# Substitutions in a minibinder against a glycerophosphodiester phosphodiesterase

## The starting design

The starting design is a 91-residue helical minibinder directed at a glycerophosphodiester phosphodiesterase from Dermabacteraceae.

Target sequence: MPSSTTSGADRRTDRRADSRRAPASRFLPGPRPRRIAHRGLALDGAENTLRAFEDALAAGADMLETDTRATADGLALAVHDEDLLRTAGDPRRIAELTAEQAGGVRLAGGEPLAMLEDVLGSFPDVPVNIDVKAPSAIGPAVSAIARTRSADRVCIAGFDGAIVRRTIRTVQAATGTLPVHSPSRGVMASFLAARAVEAPDRVIRRILAPYGALQVPEQHQGYQVVTEANVAAAHRAGCEVHVWTVDDPVTMHDLLVKGVDGIITNRVDLLSELLDGA

Starting binder sequence: MPSSSSVLEFALAVFGALNGESAEEVRRRIERYRRRARSATSRERRRALRRFRRVLASGDDSSSEEVAAALEEIFAVSGDLRDARRLVREA

In silico complex, binder last:
């Protein structure tokens, strides 16, 4: 991380290098490149827990990422899978539990499931990317966001654009603030198709106008999604590029060289080591 | 960047994979579009171009999904990357 050791004179001499930087972003405030902790930092396997989120922040995360599903009685939990088999050895489905039953579940190291409200409330200055996994989670997630007054620091994500659109509109109706949101799979495909046919920048801007960041894989089925040219095109449209899920430091470095604005990783500790130790 | 001969395959593979289709389903979709493109008339191509122009001119928030559909129509009537690029450039 040479910028922390760079004198003010060097920054002035780097003004030409800075002209290659992205235009002002429509995404959440915060430093770039963003260190985005995928389900926290959970080397012991207790993902999406308050402990994992605390550990991620202690390791230098700038932003947290979590997933949400709702219990049968409308409690938003930080949880990815439809059931608890992988994380707790418990085959019960989240949507079929009551909040009381969910409160009895223990993950690795005895960690309880986290309520989304507690994730948002315990870290009130931290931006959070929230993947809303099912329609039944929309109302409960909106309630958690409203009660913690976090609408201006969340990004609503999901591959299903209808869930995302309904979530952000419902947050707006409840709080007066329209949160930022991540493009759906269809929008990602549109961007790539437009890039492939060398569509003019006005087409790219139309595709990306509703969004502050593209949150994409590095490649898909052998096709490179993240290239220096694609990152530059997103930047010209005012959109950040965040790449998921990248746990290998060599790959992290290569993506940063291409100009990506954030890394979504299970290993935010390694990302911090890369960025602070350089 | 993919070669010009593979741009239709790339775009359709991305659309298919992002919609959860298997590799076999994606291959069948690509072959269907190739057959359709080889038989596309000048009238069909002009219709695809007009659709793309209308979506771009609208300027509304639904344009990202509508742009995707309009691009898919362009690919459905284009024989290769060069042809698709020409149609988009004319919009």
């Amino acid at each position: 991380m040479p910028s922390s050791t760079t004198s003010g004179a060097d920054r002035r001499t780097d003004r030409r290098a800075d002209s290659r930087r992205a235009p002002a972003s429509r995404f959440l405030p915060g430093p770039r490149p963003r260190r985005i902790a995928h389900r926290g930092l959970a080397l012991d396997g207790a993902e999406n827990t308050l402990r994992a989120f605390e550990d991620a922040l202690a390791a230098g995360a700038d932003m947290l990422e979590t997933d949400t599903r709702a219990t049968a009685d409308g409690l938003a939990l930080a949880v990815h899978d439809e059931d608890l088999l992988r994380t707790a050895g418990d085959p019960r489905r989240i949507a079929e539990l009551t909040a009381e039953q969910a409160g009895g579940v223990r993950l690795a190291g005895g960690e309880p499931l986290a309520m989304l409200e507690d994730v948002l409330g315990s870290f009130p200055d931290v931006p959070v990317n929230i993947d809303v996994k099912a329609p039944s989670a929309i109302g409960p997630a909106v309630s958690a966001i409203a009660r913690t007054r976090s609408a201006d620091r969340v990004c609503i994500a999901g591959f299903d654009g209808a869930i995302v659109r309904r979530t952000i509109r419902t947050v707006q109706a409840a709080t007066g603030t329209l949160p930022v949101h991540s493009p759906s799979r269809g929008v990602m495909a549109s961007f790539l198709a437009a890039r492939a046919v060398e569509a003019p920048d006005r087409v790219i801007r139309r595709i990306l106008a509703p969004y502050g960041a593209l949150q994409v894989p590095e490649q898909h089925q052998g096709y490179q999604v993240v290239t220096e040219a694609n990152v530059a095109a997103a930047h010209r449209a005012g959109c950040e590029v965040h790449v998921w899920t990248v746990d290998d430091p060599v790959t992290m470095h290569d993506l940063l060289v291409k100009g990506v604005d954030g890394i979504i990783t299970n290993r935010v500790d390694l990302l911090s080591e890369l960025l602070d130790g350089a | 960047m993919p070669s010009s001969s593979s741009v239709l395959e790339f775009a359709l593979a991305v659309f298919g994979a992002l919609n959860g289709e298997s590799a076999e389903e994606v291959r069948r979709r690509i072959e269907r579009y190739r057959r359709r493109a080889r038989s596309a008339t000048s009238r069909e191509r002009r219709r695809a171009l007009r659709r793309f122009r209308r979506v771009l001119a609208s300027g509304d928030d639904s344009s990202s999904e509508e742009v995707a559909a309009a691009l898919e129509e362009i690919f459905a009537v284009s024989g290769d990357l060069r042809d698709a690029r020409r149609l988009v450039r004319e919009a």

All structures and binding effects are predictions from modelled interfaces, not measurements. Residues numbered up to 91 here belong to the binder, and higher numbers to the target.

The binder covers a largely nonpolar helical surface. Helix 1 lies along target Arg185 to Leu192 and reaches the loop bearing His220 and Tyr223. Helix 3 meets Val203 and Arg206, helix 4 touches Ala193, Ala194, Val197 and Ile207, and helix 5 sits over Ala196 to Ala199. Each variant is built on the best design so far, the incumbent, and compared with it.

## Alanine 11 to methionine, alanine 17 to glutamate

Relative to the starting design, Met11 with Glu17 is predicted to strengthen the association. In helix 1, Ala11 only grazes target Ala193, whereas methionine rests against both Leu192 and Ala193. Position 17 gives up contact with His220 for a light touch on Gln221. Better nonpolar filling by methionine is a plausible cause, though neither substitution is isolated. Both are carried forward.

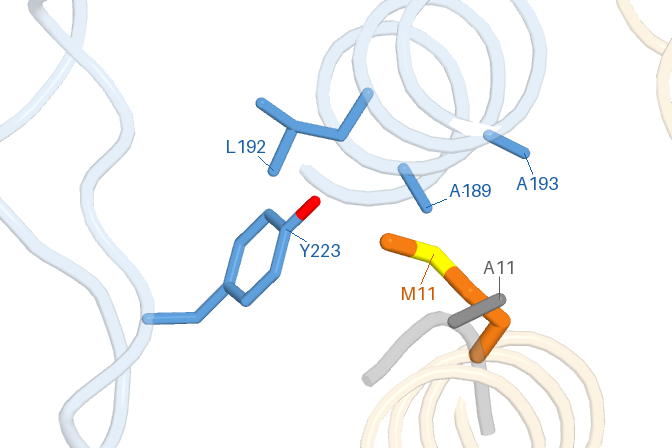
Alanine 11 to methionine near Leu192 and Ala193, with the old side chain gray, the new one orange and target residues blue. These views use one predicted model apiece and draw its polar contacts as dashes; the description keeps to bonds found in a majority of the models.

## Valine 14 to leucine, arginine 85 to leucine

The Leu14, Leu85 variant's predicted affinity sinks far below the incumbent's, and it has no reliable bound position. In the incumbent, Val14 touches target Ala189. Arg85, in helix 5, hydrogen-bonds to the Ala196 backbone, lies against Val197 and forms a salt bridge with Glu198. Leucine can supply neither polar interaction, which may explain the loss.

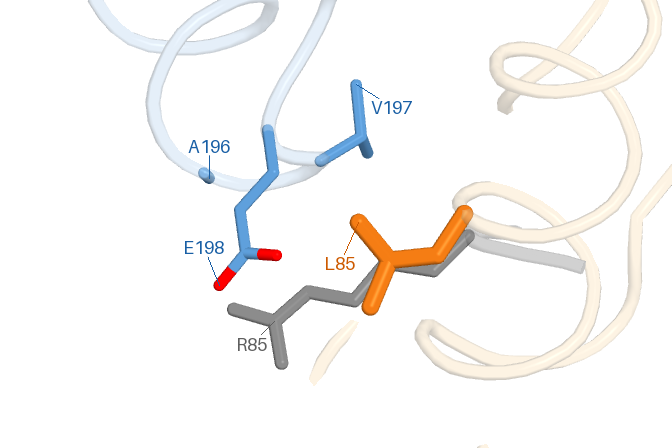
Arginine 85 to leucine beside target Ala196, Val197 and Glu198.

## Phenylalanine 10 to threonine, serine 62 to tryptophan

The Thr10, Trp62 variant is predicted to bind less strongly. Phe10 spans target His220 and Tyr223, but the smaller threonine reaches only Tyr223. Loop residue Ser62 brushes Arg206, while tryptophan finds no stable partner. A new Glu17 hydrogen bond to His220 apparently fails to compensate.

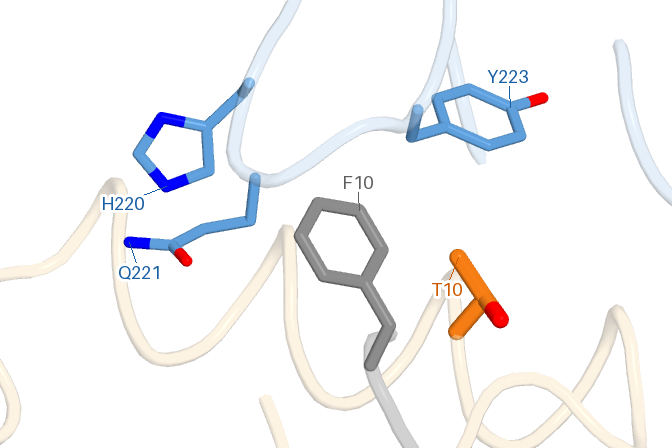
Phenylalanine 10 to threonine near target His220, Gln221 and Tyr223.

## Valine 67 to tyrosine, arginine 85 to valine

Given Tyr67 and Val85, the binder is expected to bind far worse, and its placement becomes uncertain. Val67 in helix 4 normally meets target Ile207, where tyrosine may be too bulky. Valine at 85 again removes the group that bonds to Ala196 and Glu198. Either could be responsible.

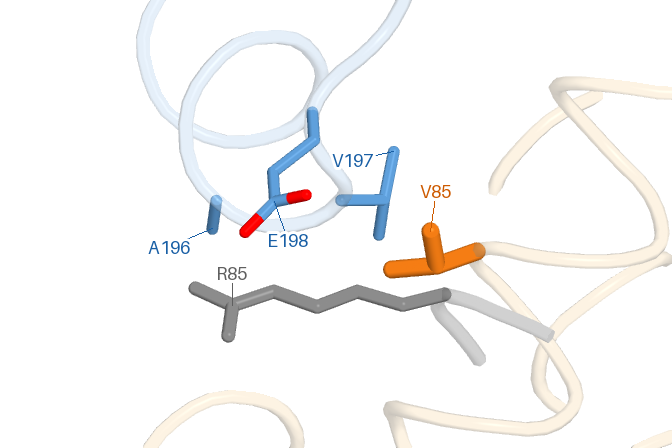
Arginine 85 to valine beside target Ala196, Val197 and Glu198.

## Methionine 11 to phenylalanine, isoleucine 30 to valine

Phe11 with Val30 leaves modelled binding about as tight, so the incumbent stays. Phenylalanine keeps methionine's contacts with target Leu192 and Ala193 and adds Tyr223, suggesting that either large nonpolar side chain fits. Position 30, in helix 2, has no steady contact in either form.

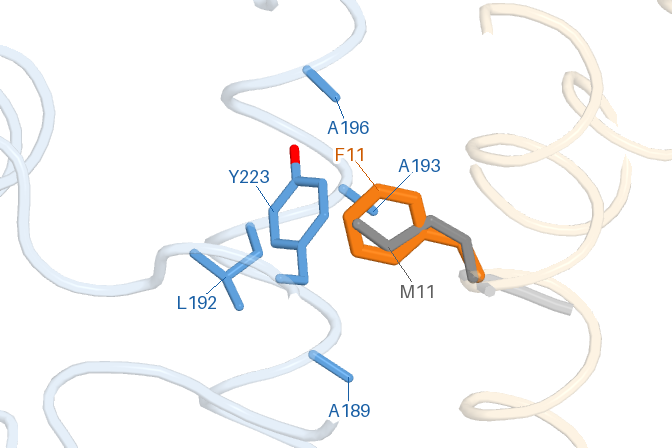
Methionine 11 to phenylalanine among target Leu192, Ala193 and Tyr223.

## Leucine 56 to valine, phenylalanine 75 to glutamate

With Val56 and Glu75, predicted binding drops sharply, and no dependable complex emerges. Leu56 in helix 3 had covered target Val203, its backbone bonding to Arg206. Phe75 in helix 4 had covered Ala193 and Val197. Burying a carboxylate against that nonpolar patch is probably costly, and the shorter valine may add to the loss.

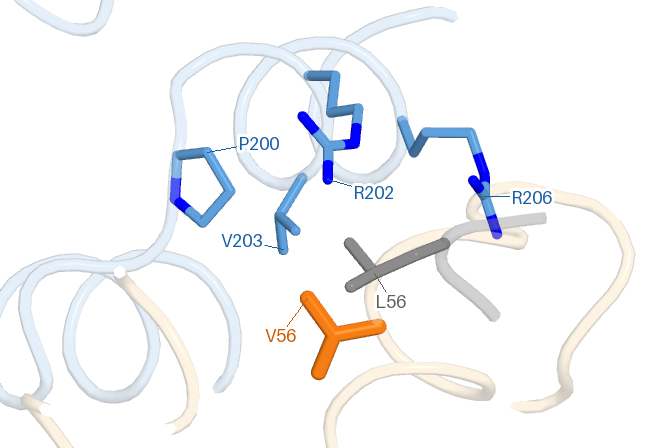
Leucine 56 to valine near target Val203 and Arg206, with the variant laid onto the earlier design's pose.

## Proline 2 to glutamate, leucine 71 to serine

Relative to the incumbent, Glu2 with Ser71 is predicted to weaken the association greatly, leaving the binding mode unresolved. Pro2, in the N-terminal loop, had touched target Tyr223, and Leu71 in helix 4 had covered Ala193 and Ala194. Alanines offer little reach of their own, so a small polar serine may leave a gap.

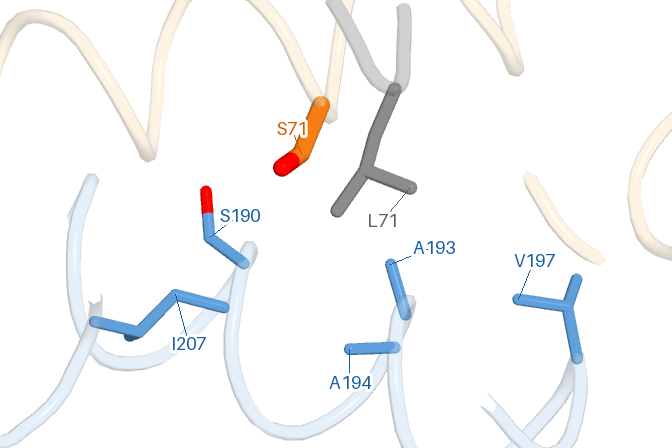
Leucine 71 to serine near target Ala193 and Ala194.

## Alanine 84 to leucine, valine 88 to glutamate

The Leu84, Glu88 variant's computed affinity falls far below the incumbent's, with no trustworthy placement. Both helix 5 positions face target Val197, which Ala84 skims and Val88 contacts fully. Leucine may crowd the site, while glutamate brings charge to a nonpolar surface near the acidic Glu198.

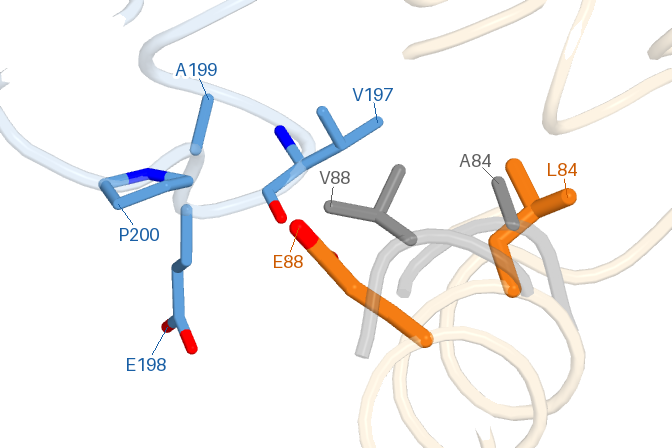
Valine 88 to glutamate and alanine 84 to leucine near target Val197 and Glu198.

## Phenylalanine 75 to leucine, alanine 84 to leucine

The Leu75, Leu84 variant is predicted to bind much less strongly, and it too fails to settle on the target. Both substitutions keep the surface facing Val197 nonpolar, so shape appears to matter as well. Removing the ring over Ala193 and Val197, enlarging Ala84, or both may spoil the fit.

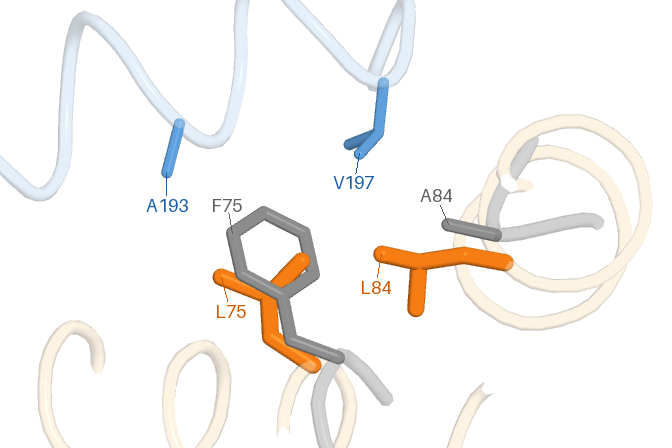
Phenylalanine 75 to leucine and alanine 84 to leucine beside target Ala193 and Val197.

## Phenylalanine 75 to leucine, arginine 85 to aspartate

Given Leu75 and Asp85, the binder is expected to bind far worse, again without a credible pose. Aspartate replaces the salt bridge to target Glu198 with probable repulsion, while the ring over Ala193 and Val197 is also lost. Every replacement of Arg85 or Phe75 accompanies a large predicted loss, though always alongside another substitution.

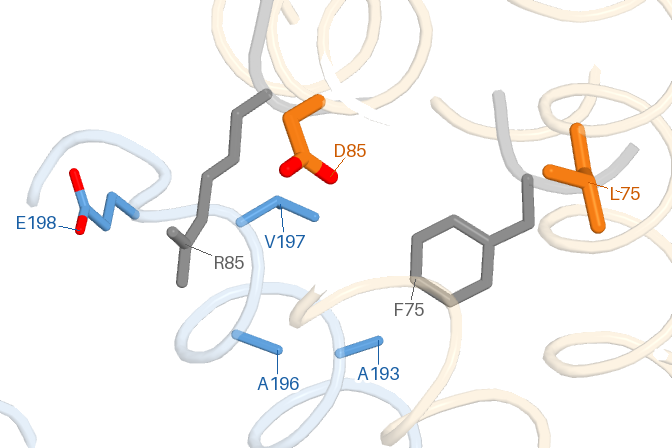
Arginine 85 to aspartate and phenylalanine 75 to leucine near target Ala193, Val197 and Glu198.

## Serine 42 to glutamate, serine 64 to aspartate

Glu42 with Asp64 is predicted to leave the binder holding the target more tightly. Ser64 in helix 4 makes only glancing contacts, whereas aspartate forms a salt bridge with target Arg165, hydrogen-bonds to Tyr211 and touches Val187. Leu56 now leans on Arg206, although backbone bonds from Val55 and Leu56 to that arginine disappear, as does the Val67 contact with Ile207. Position 42 has no steady contact, making aspartate the likelier contributor. Both substitutions are kept.

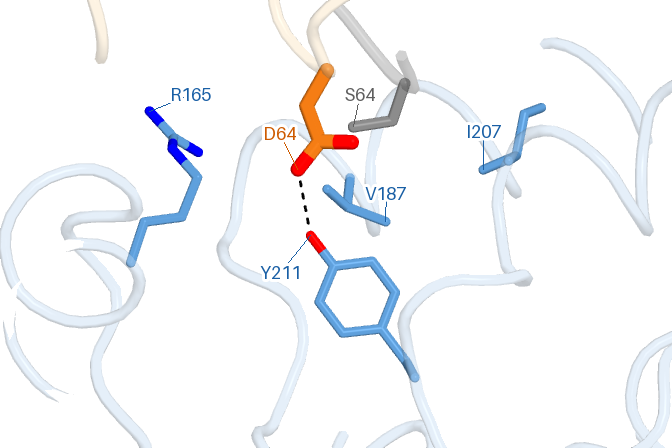
Serine 64 to aspartate among target Arg165, Val187 and Tyr211.

## Glutamate 17 to glutamine, alanine 91 to serine

With Gln17 and Ser91, predicted binding goes down. In the current incumbent, Glu17 forms a salt bridge with target Arg185, and neutral glutamine instead hydrogen-bonds to Gln221. Terminal Ser91 gains a backbone bond to Arg202, and Leu18 meets Arg185. The lost charge may outweigh these additions.

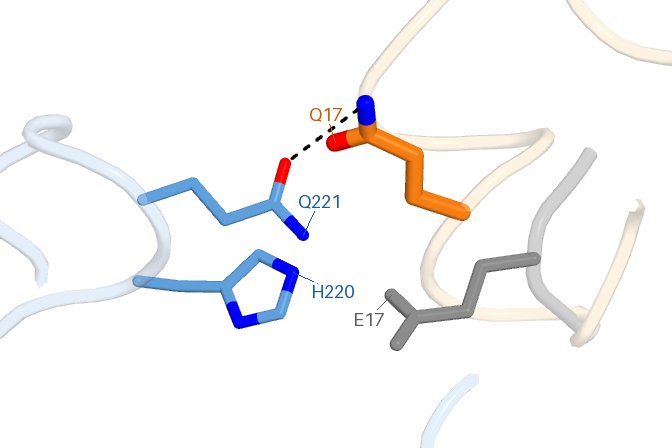
Glutamate 17 to glutamine near target His220 and Gln221, with the old binder laid onto the new pose.

## Leucine 18 to methionine, leucine 56 to histidine

Relative to the incumbent, Met18 with His56 is predicted to leave the association essentially unaltered, and neither is retained. Methionine touches target Gly186 as leucine does. Histidine keeps Val203 but exchanges Arg206 for a hydrogen bond to Arg202. Asp60 gains a salt bridge to Arg206 as Gly59 loses its backbone bond there, and these trades may cancel.

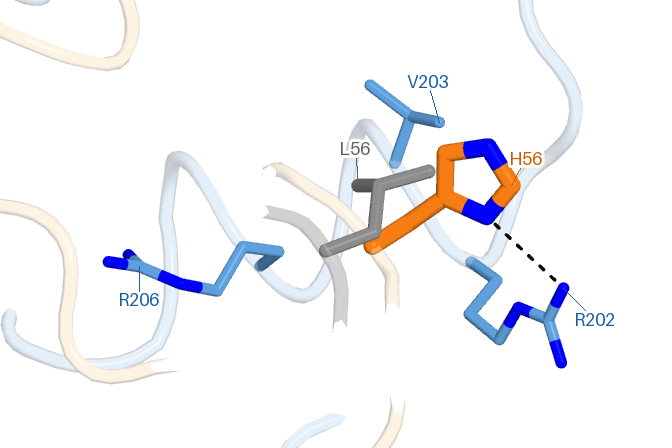
Leucine 56 to histidine near target Arg202, Val203 and Arg206.

## Arginine 82 to glutamate, alanine 91 to leucine

The Glu82, Leu91 variant's predicted affinity rises above the incumbent's, and both substitutions are adopted. Leu91 makes a backbone hydrogen bond to target Arg202, which alanine scarcely reaches. Ser62 gains a bond to Arg206, and Asp64 settles against Tyr211. Position 82 in helix 5 has no steady contact, though added negative charge may suit this arginine-rich target. Ser91 made the same backbone bond in a variant predicted to be weaker, so the contacts leave the cause unclear.

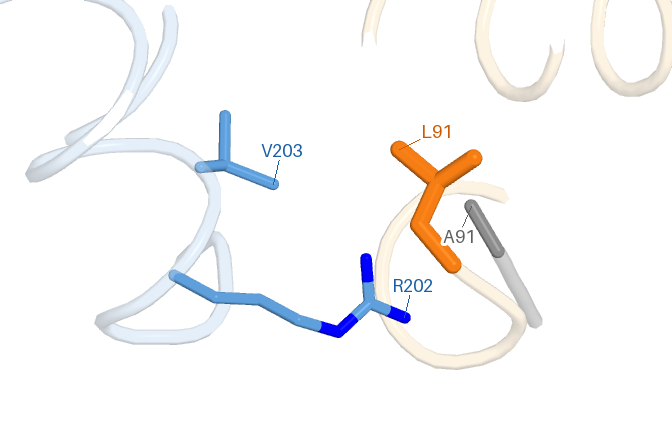
Alanine 91 to leucine beside target Arg202 and Val203.

## Valine 14 to leucine, leucine 18 to alanine

The Leu14, Ala18 variant is predicted to bind much more strongly and becomes the incumbent. Position 14 keeps target Ala189 and trades Arg185 for His220. Leu18 only skims Phe159 and Gly186, whereas alanine sits against Arg185. Phe15 gains Ser190 and Ala193, and Glu17 bonds to His220 while losing its Arg185 salt bridge. Phe10 loses Leu192, and Asp64 loosens against Tyr211.

Moving bulk one turn along helix 1 may let the helix seat better. The result also points to the loss of Arg85 as the problem in the earlier Leu14 variant, although that one still carried Leu18.

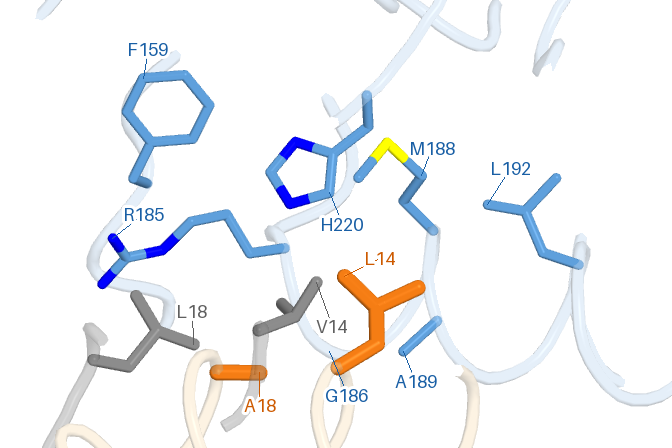
Valine 14 to leucine and leucine 18 to alanine near target Arg185, Ala189 and His220.

## Proline 2 to methionine, alanine 13 to tyrosine

Given Met2 and Tyr13, the binder is expected to bind no differently, so the incumbent stands. Methionine preserves proline's contact with target Tyr223. Unlike alanine, Tyr13 reaches Gln221 and hydrogen-bonds to it, but Glu17 loses its own bond there, suggesting a simple exchange of partners.

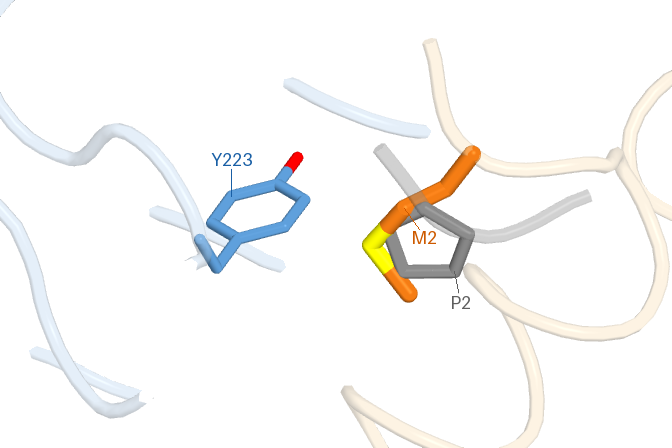
Proline 2 to methionine beside target Tyr223.

## Glutamate 17 to serine, aspartate 64 to asparagine

Ser17 with Asn64 leaves modelled binding far weaker. Serine loses the hydrogen bonds to target His220 and Gln221 and only brushes Arg185. Asparagine leaves Val187 and Tyr211 to bond with Arg206. The Glu65 salt bridge to Arg165 also goes, along with the Leu14 contact to His220 and the Leu56 contact to Arg206. New contacts from Ser63 and Val67 apparently cannot offset the removal of both carboxylates.

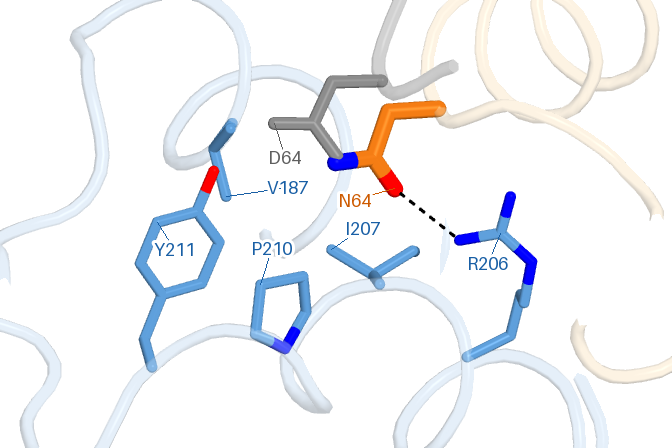
Aspartate 64 to asparagine near target Val187, Arg206 and Tyr211.

## The final design and what the target favors

The best design is the Leu14, Ala18 variant, which also carries Met11, Glu17, Glu42, Asp64, Glu82 and Leu91. Its interface is modelled with confidence, and it is predicted to bind far better than the start.

Final binder sequence: MPSSSSVLEFMLALFGEANGESAEEVRRRIERYRRRARSATERERRRALRRFRRVLASGDDSSDEEVAAALEEIFAVSGDLEDARRLVREL

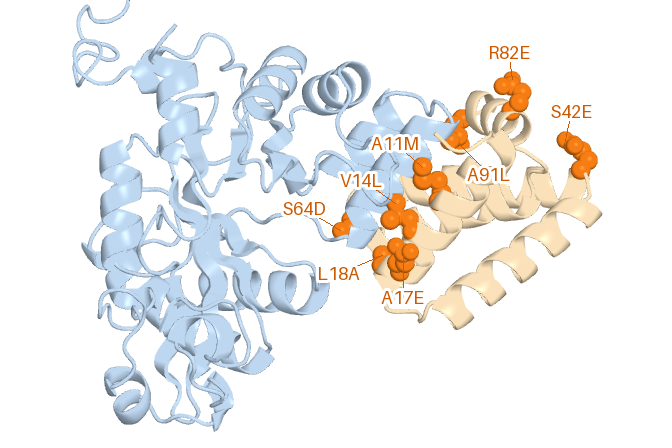
The final complex, with the target pale blue, the binder pale orange and side chains that differ from the start as orange spheres.

The predictions favor close nonpolar coverage of the target helix from Ala189 to Val197, although paired substitutions leave individual roles inferred. On helix 1, this means methionine or phenylalanine at 11, Phe15, and Leu14 combined with a small Ala18, with Phe10 against the neighboring loop. On helices 4 and 5, it means Leu71, Phe75, a small Ala84 and Val88.

Around that core, the predictions favor Arg85 for target Ala196 and Glu198, Glu17 for His220 and Gln221, and Asp64 with Glu65 near Tyr211 and Arg165. Position 56 appears to accept leucine or histidine against Val203. The predictions disfavor charged or small polar residues in the core, extra bulk at 67 or 84, replacing Phe75 or Arg85, and neutralizing the acids at 17 and 64.